# Fitting a nanobody to a HicB antitoxin

A charged surface is hard to bind, because every group taken out of water needs a new partner. This site, on a type II toxin-antitoxin system HicB family antitoxin from Longimicrobium sp., mixes acids and bases with an exposed strand edge and a partly nonpolar helix face. Every structure and effect here is predicted, with no binding measurements involved.

Target: MIYRDYTASYEFDADDGVLHGRVEGIRDIVTFEAERVEDLEREFQISVDVYLEHCARKGREPNRPGEQRKRAAS

Starting nanobody: QVQLVESGGGLVQAGGSLRLSCAASGRSLSTYNMGWFRQAPGKEREFVAVVEGIGGSTDYAHSVKGRFTISRDNAKNTVYLQMNSLKPEDTAVYYCAVGRIFTRSGDPDYWGQGTQVTVSS

The predicted pose of the binder on its target:
């Protein structure tokens, strides 16, 4: 799954009975879950949009895959 | 409705140890990311540690790495912070934080009430 340059992986979590997704390749943690496979892409896109909105609200640059190697100058 | 109850704070001498606990209720949080922030008097709240819900990966602030260990017990819906080699600079109110999104700038889904940790020299 790709959305706004972010990628995600997912797995079935048998203990909680949900599909659990994680945005990959960034230091910040962005996760989502869905009950059905057909909901995964929507939940992924929502989580990315919420993450980016949070970063904008804080005046902070979002982490980006492959670009997170930039030094964070205070 | 999720509620976070923190415990384990207190007064300790420099070089000592404390273990903070944050017990969650209301639902299973096994897939949520859980962690800790702290706020010293006159300072901004800062990230301390996080453990991911799935996979159990951890991350730490540079100032505590090697001294603090975060862990979780999903059966008890609880996150722990083992704090060793405590320094006066670790004095702060420590806040439990839980969320699907967990950033170092802090905007989790849920916050605890905070527990005071005071490290005397």
């Amino acid at each position: 799954m790709i959305y706004r340059d972010y990628t995600a992986s997912y797995e079935f979590d048998a203990d909680d009975g949900v599909l659990h997704g994680r945005v990959e390749g960034i230091r910040d943690i962005v996760t989502f879950e869905a009950e059905r496979v057909e909901d995964l892409e929507r939940e992924f896109q929502i989580s990315v949009d919420v993450y980016l909105e949070h970063c904008a609200r804080k005046g902070r640059e979002p982490n980006r895959p492959g670009e997170q190697r930039k030094r964070a100058a205070s | 409705q999720v509620q976070l109850v923190e415990s384990g704070g207190g007064l300790v001498q420099a070089g000592g140890s404390l273990r903070l606990s944050c017990a969650a209720s209301g639902r299973s949080l096994s897939t949520y990311n859980m962690g800790w922030f702290r706020q010293a008097p006159g300072k901004e709240r800062e990230f301390v540690a996080v453990v991911e819900g799935i996979g159990g990966s951890t991350d730490y602030a540079h100032s505590v790495k090697g001294r603090f260990t975060i862990s979780r017990d999903n059966a008890k819906n609880t996150v722990y912070l083992q704090m060793n080699s405590l320094k006066p600079e670790d004095t702060a109110v420590y806040y439990c934080a839980v969320g699907r999104i967990f950033t170092r700038s802090g905007d989790p889904d849920y916050w605890g009430q905070g527990t005071q940790v005071t490290v005397s020299s």

Numbering runs sequentially along each chain rather than following an antibody scheme. Every trial mutates the running best nanobody at two positions, so neither mutation can be judged alone.

## The target's strands and their surroundings

Problem: In trial 1, how does arginine 100 to methionine with phenylalanine 102 to tryptophan fare against the running best?

Solution: It is predicted to fare worse. Both positions keep their backbone hydrogen bonds to the target's strand, and Trp102 adds packing on target Ile29. However, neutral Met100 gives up the salt bridge to target Glu33, which extra packing may not repay.

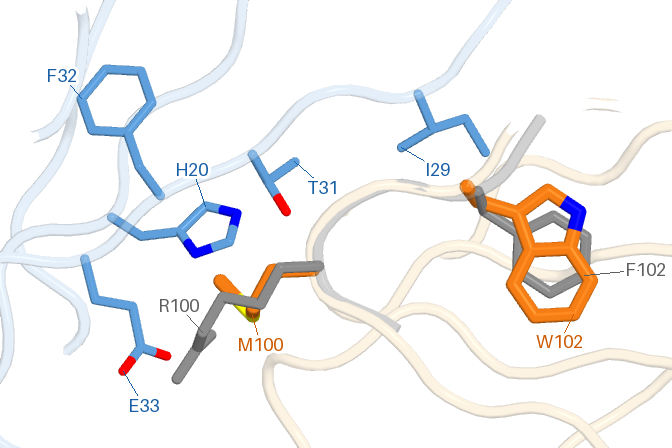
Arginine 100 to methionine and phenylalanine 102 to tryptophan near target Ile29, Thr31 and Glu33, with old side chains gray, new ones orange and target residues blue. Only one of the repeated predictions is pictured each time, with dashes for its possible hydrogen bonds; the description keeps to bonds found in a majority of the models.

Problem: Does threonine 31 to methionine with isoleucine 54 to leucine leave affinity intact in trial 2?

Solution: No, predicted affinity drops sharply, and the nanobody cannot be placed reliably. Its Thr31 hydrogen-bonds to target Glu33, which methionine's side chain cannot do. Leucine also reshapes a contact with target Asp13 and His20.

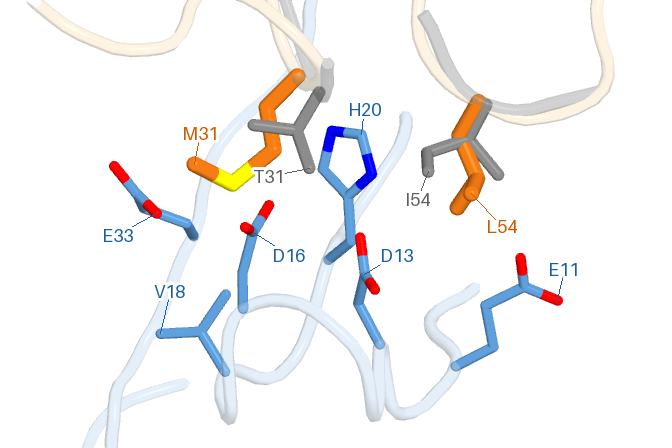
Threonine 31 to methionine and isoleucine 54 to leucine near target Asp13, Asp16, His20 and Glu33.

Problem: What is the verdict on trial 3, arginine 27 to histidine with aspartate 59 to serine?

Solution: Very unfavourable in prediction, with no dependable binding position. The nanobody's Arg27 has no lasting target contact, but its Asp59 forms a salt bridge with the target's Arg27. Removing that charge is the likelier cause.

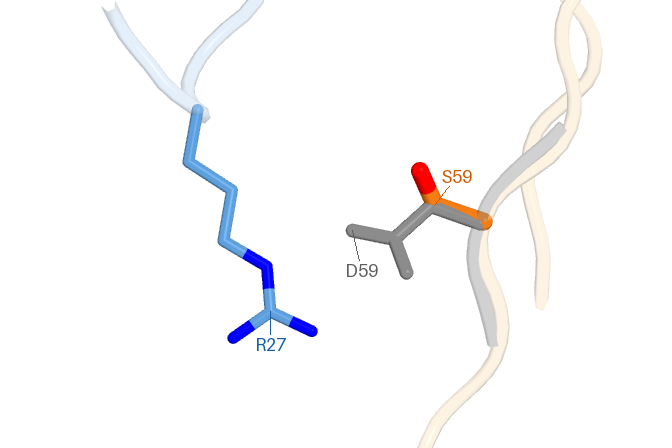
Aspartate 59 to serine beside target Arg27, with the variant overlaid on the earlier design's pose.

Problem: Does trial 4, asparagine 33 to lysine with threonine 103 to serine, give a tighter or looser binder?

Solution: Much looser, as modelled, and its placement is uncertain. The nanobody's Asn33 hydrogen-bonds to target Thr31, where a long, charged lysine may not fit. Serine trims a side chain that rests on target Asp28 and Tyr51.

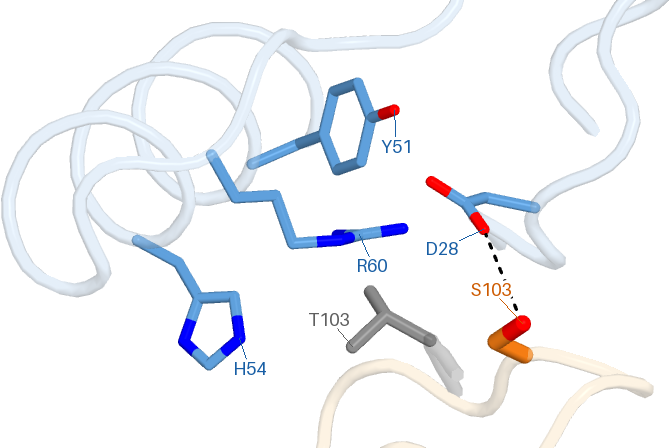
Threonine 103 to serine near target Asp28 and Tyr51.

## CDR3 and the target's loops

Problem: In trial 5, how do serine 28 to arginine and threonine 103 to glycine affect recognition?

Solution: Predicted recognition improves, and this becomes the running best. Ser28 only grazes target Asp16, whereas Arg28 makes a salt bridge and a hydrogen bond to it. Gly103 surrenders packing, but the nanobody's Ser105 and Gly106 gain backbone hydrogen bonds to target Asp28, perhaps because glycine lets the loop settle closer.

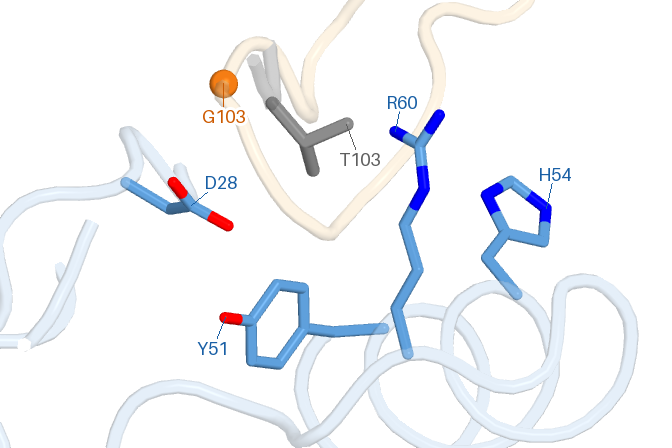
Threonine 103 to glycine near target Asp28, Tyr51 and Arg60.

Problem: How does trial 6, isoleucine 54 to phenylalanine with serine 105 to asparagine, compare with the running best?

Solution: It is predicted to fare far better, and both mutations carry forward. The broad Phe54 ring keeps contact with target Asp13 and His20 and also reaches Glu11. Asn105 retains serine's hydrogen bonds to target Asp28 and Glu61, adds another to Asp28, and nestles against Cys55 and Arg60. Its longer amide seems well suited to this polar spot.

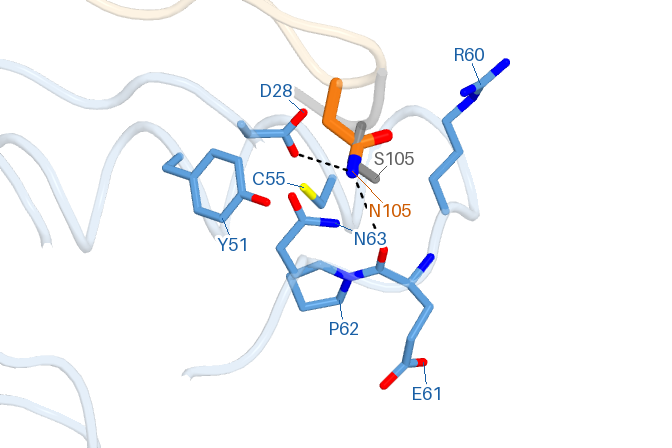
Serine 105 to asparagine among target Asp28, Cys55, Arg60 and Glu61.

Problem: Is affinity unchanged by trial 7, leucine 29 to phenylalanine with arginine 100 to lysine?

Solution: No, computed affinity rises, making this the running best. Lys100 preserves the salt bridge to target Glu33, and the nanobody's Tyr60 gains a backbone hydrogen bond to target Arg27. Neither residue at position 29 steadily touches the target, so the contacts do not clearly explain the gain.

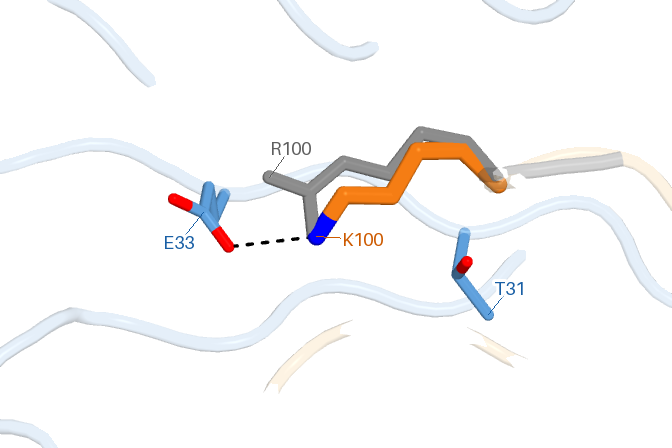
Arginine 100 to lysine beside target Thr31 and Glu33.

Problem: What is the verdict on arginine 104 to leucine with asparagine 105 to serine, in trial 8?

Solution: Strongly unfavourable, with much weaker predicted binding. Leu104 removes a positive charge near target Arg27 but loses a backbone hydrogen bond to target Arg60. Ser105 keeps only a contact with target Cys55, and the nanobody's Asp59 loses its salt bridge. These losses probably outweigh any relief from repulsion.

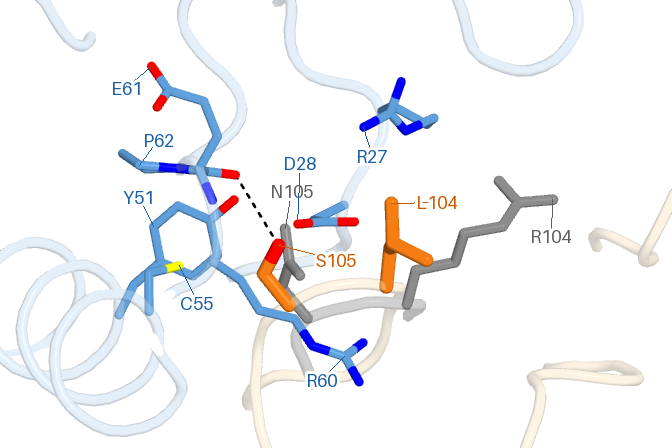
Arginine 104 to leucine and asparagine 105 to serine near target Arg27, Asp28, Cys55 and Arg60.

Problem: Is binding tighter or looser in trial 9, serine 30 to lysine with arginine 104 to tryptophan?

Solution: Looser, by prediction. Lys30 trades a hydrogen bond to target Asp16 for salt bridges with Asp15 and Asp16, while Trp104 keeps arginine's backbone bonds. The nanobody's Thr31 loses its packing on target Asp16, but otherwise the contacts offer little explanation.

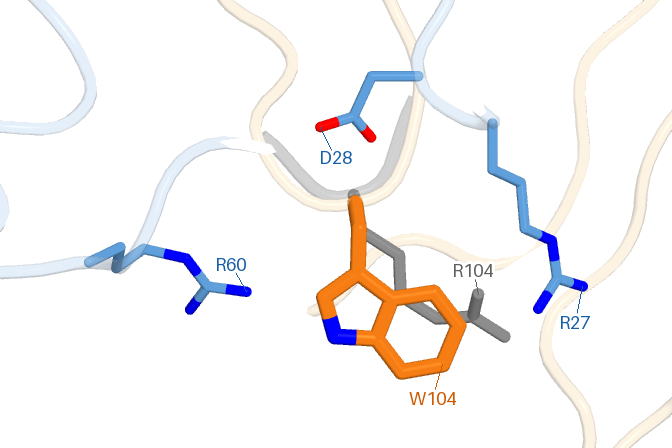
Arginine 104 to tryptophan near target Arg27, Asp28 and Arg60.

Problem: What happens to recognition in trial 10, with lysine 100 to serine and arginine 104 to proline?

Solution: Modelled recognition suffers greatly. Ser100 cannot form the salt bridge to target Glu33. Pro104, rigid and lacking a backbone NH, loses the hydrogen bonds to target Asp28 and Arg60, and may distort the loop, since neighbouring Asn105 also sheds contacts.

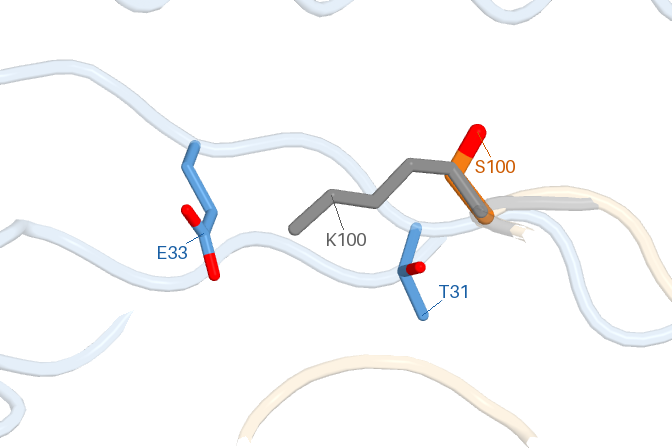
Lysine 100 to serine beside target Thr31 and Glu33.

## The charged pairs and the helix face

Problem: How does trial 11, asparagine 33 to histidine with glutamate 52 to glutamine, fare against the running best?

Solution: It is expected to fare far worse. His33 keeps the hydrogen bond to target Thr31 and adds packing, but Gln52 reduces the salt bridge with target Arg22 to a hydrogen bond. The lost charge, or histidine's bulk, could be responsible.

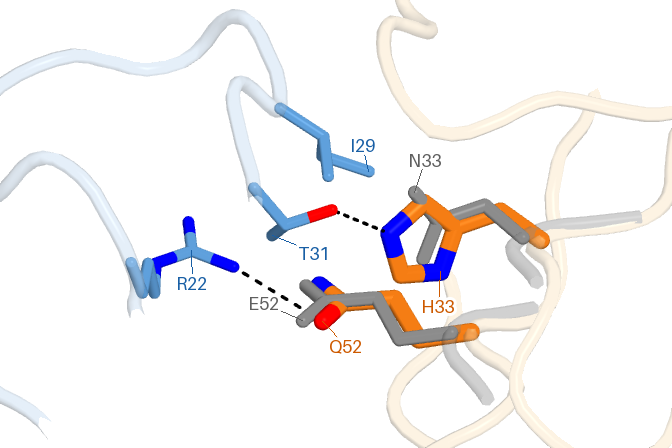
Asparagine 33 to histidine and glutamate 52 to glutamine near target Arg22, Ile29 and Thr31.

Problem: Does affinity survive trial 12, aspartate 59 to leucine with glycine 103 to aspartate?

Solution: No, predicted affinity falls steeply, and no trustworthy arrangement emerges. Leu59 cannot pair with target Arg27. Asp103 puts an acid where glycine just brushes target Asp28, inviting repulsion and crowding.

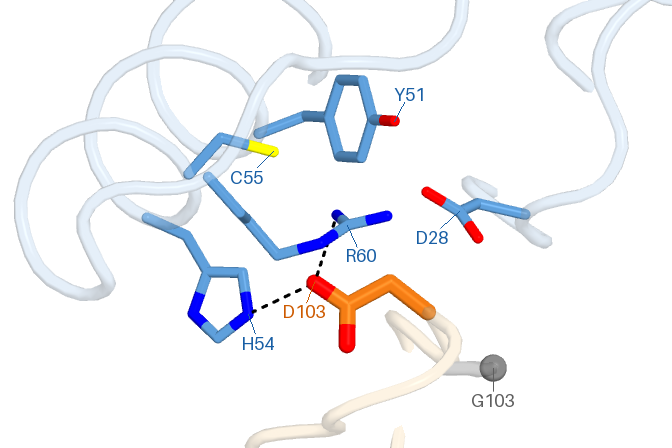
Glycine 103 to aspartate near target Asp28, Tyr51 and Arg60.

Problem: What is the verdict on trial 13, lysine 100 to tyrosine with aspartate 107 to leucine?

Solution: Very unfavourable, with far weaker modelled binding. Tyr100 hydrogen-bonds to target Glu33 but offers no opposite charge, and Leu107 abandons the salt bridge to target Arg57. Losing both charge pairs plausibly explains the drop.

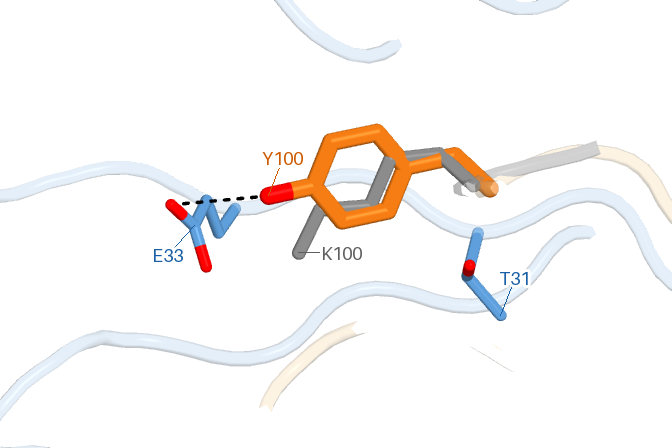
Lysine 100 to tyrosine beside target Thr31 and Glu33.

Problem: Does phenylalanine 54 to glutamate with isoleucine 101 to leucine tighten or loosen binding in trial 14?

Solution: It loosens predicted binding greatly. Leu101 touches target Val30, Val50 and Tyr51 as isoleucine does. Glu54 looks the likelier cause, replacing the ring's packing with a negative charge beside target Asp13.

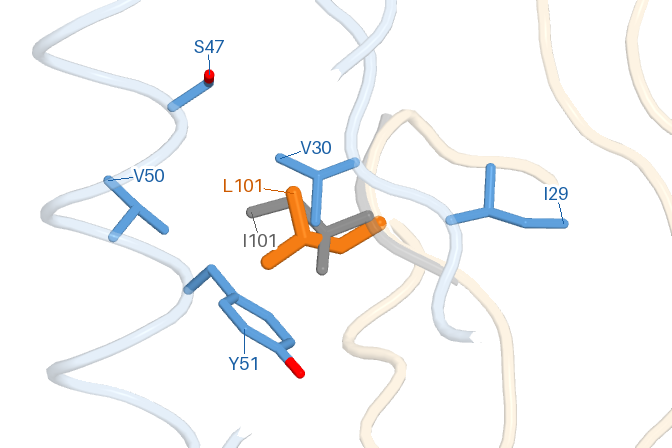
Isoleucine 101 to leucine among target Val30, Val50 and Tyr51.

Problem: In trial 15, how does recognition respond to asparagine 33 to threonine with asparagine 105 to leucine?

Solution: Computed recognition suffers badly, leaving the complex's geometry unresolved. The shorter Thr33 may not reach target Thr31. Leu105 matches asparagine's size, but its side chain cannot hydrogen-bond to the target around Asp28 and Glu61.

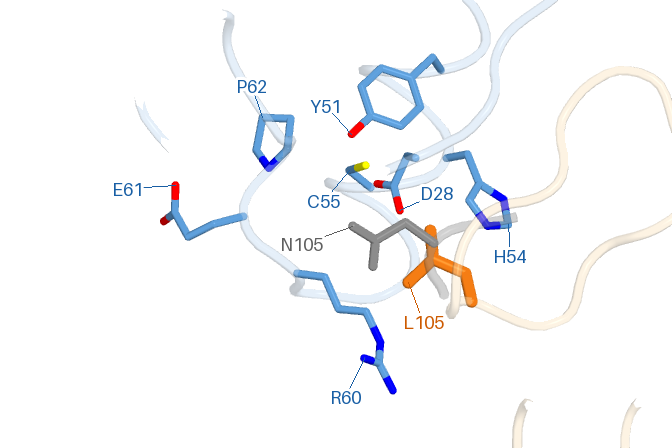
Asparagine 105 to leucine among target Asp28, Cys55, Arg60 and Glu61.

Problem: How does trial 16, threonine 31 to isoleucine with isoleucine 101 to phenylalanine, compare with the running best?

Solution: It is predicted to fare far worse. Ile31 loses threonine's hydrogen bond to target Glu33. Phe101 additionally touches target Ser47, but its bulk may shift the nanobody, whose Asp59 and Tyr60 both lose their bonds to target Arg27.

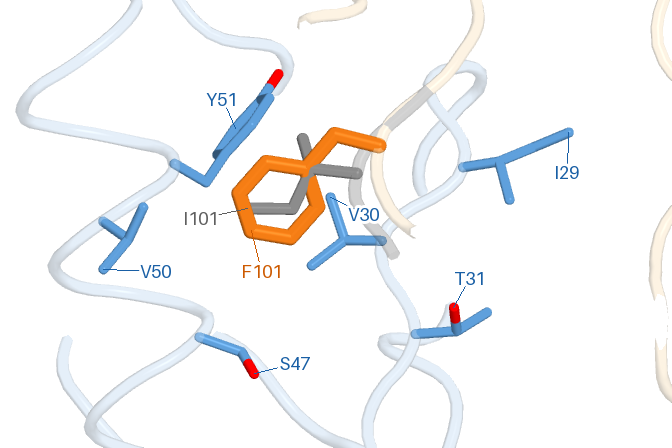
Isoleucine 101 to phenylalanine among target Val30, Ser47, Val50 and Tyr51.

## What this target wants

The overall best comes from trial 7 and carries Arg28, Phe29, Phe54, Lys100, Gly103 and Asn105. It is predicted to bind far better than the start, with a confidently modelled interface.

Final nanobody: QVQLVESGGGLVQAGGSLRLSCAASGRRFSTYNMGWFRQAPGKEREFVAVVEGFGGSTDYAHSVKGRFTISRDNAKNTVYLQMNSLKPEDTAVYYCAVGKIFGRNGDPDYWGQGTQVTVSS

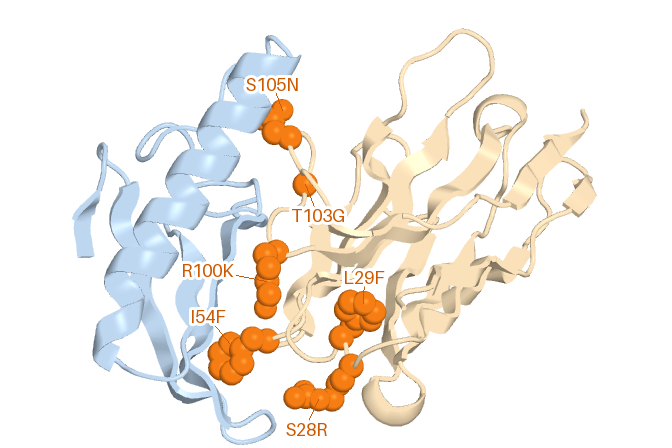
The whole final complex, with the target pale blue, the nanobody pale orange and side chains that differ from the start as orange spheres.

The predictions favour opposite charges facing each other: the nanobody's Arg28 with target Asp16, Lys100 with Glu33, Glu52 with Arg22, Asp59 with Arg27, and Asp107 with Arg57. At the centre, the backbones of nanobody residues 100 and 102 pair with the target's strand, while Ile101 packs against target Val30, Val50 and Tyr51.

Elsewhere on the nanobody, they favour an aromatic ring at 54, the small hydrogen-bonding Thr31 and Asn33, and a loop of Gly103, Arg104 and Asn105. Although no mutation is tested alone, they argue against neutralising salt bridges, placing acids at 54 or 103, putting proline at 104, or trading the polar groups at 31 and 105 for nonpolar bulk.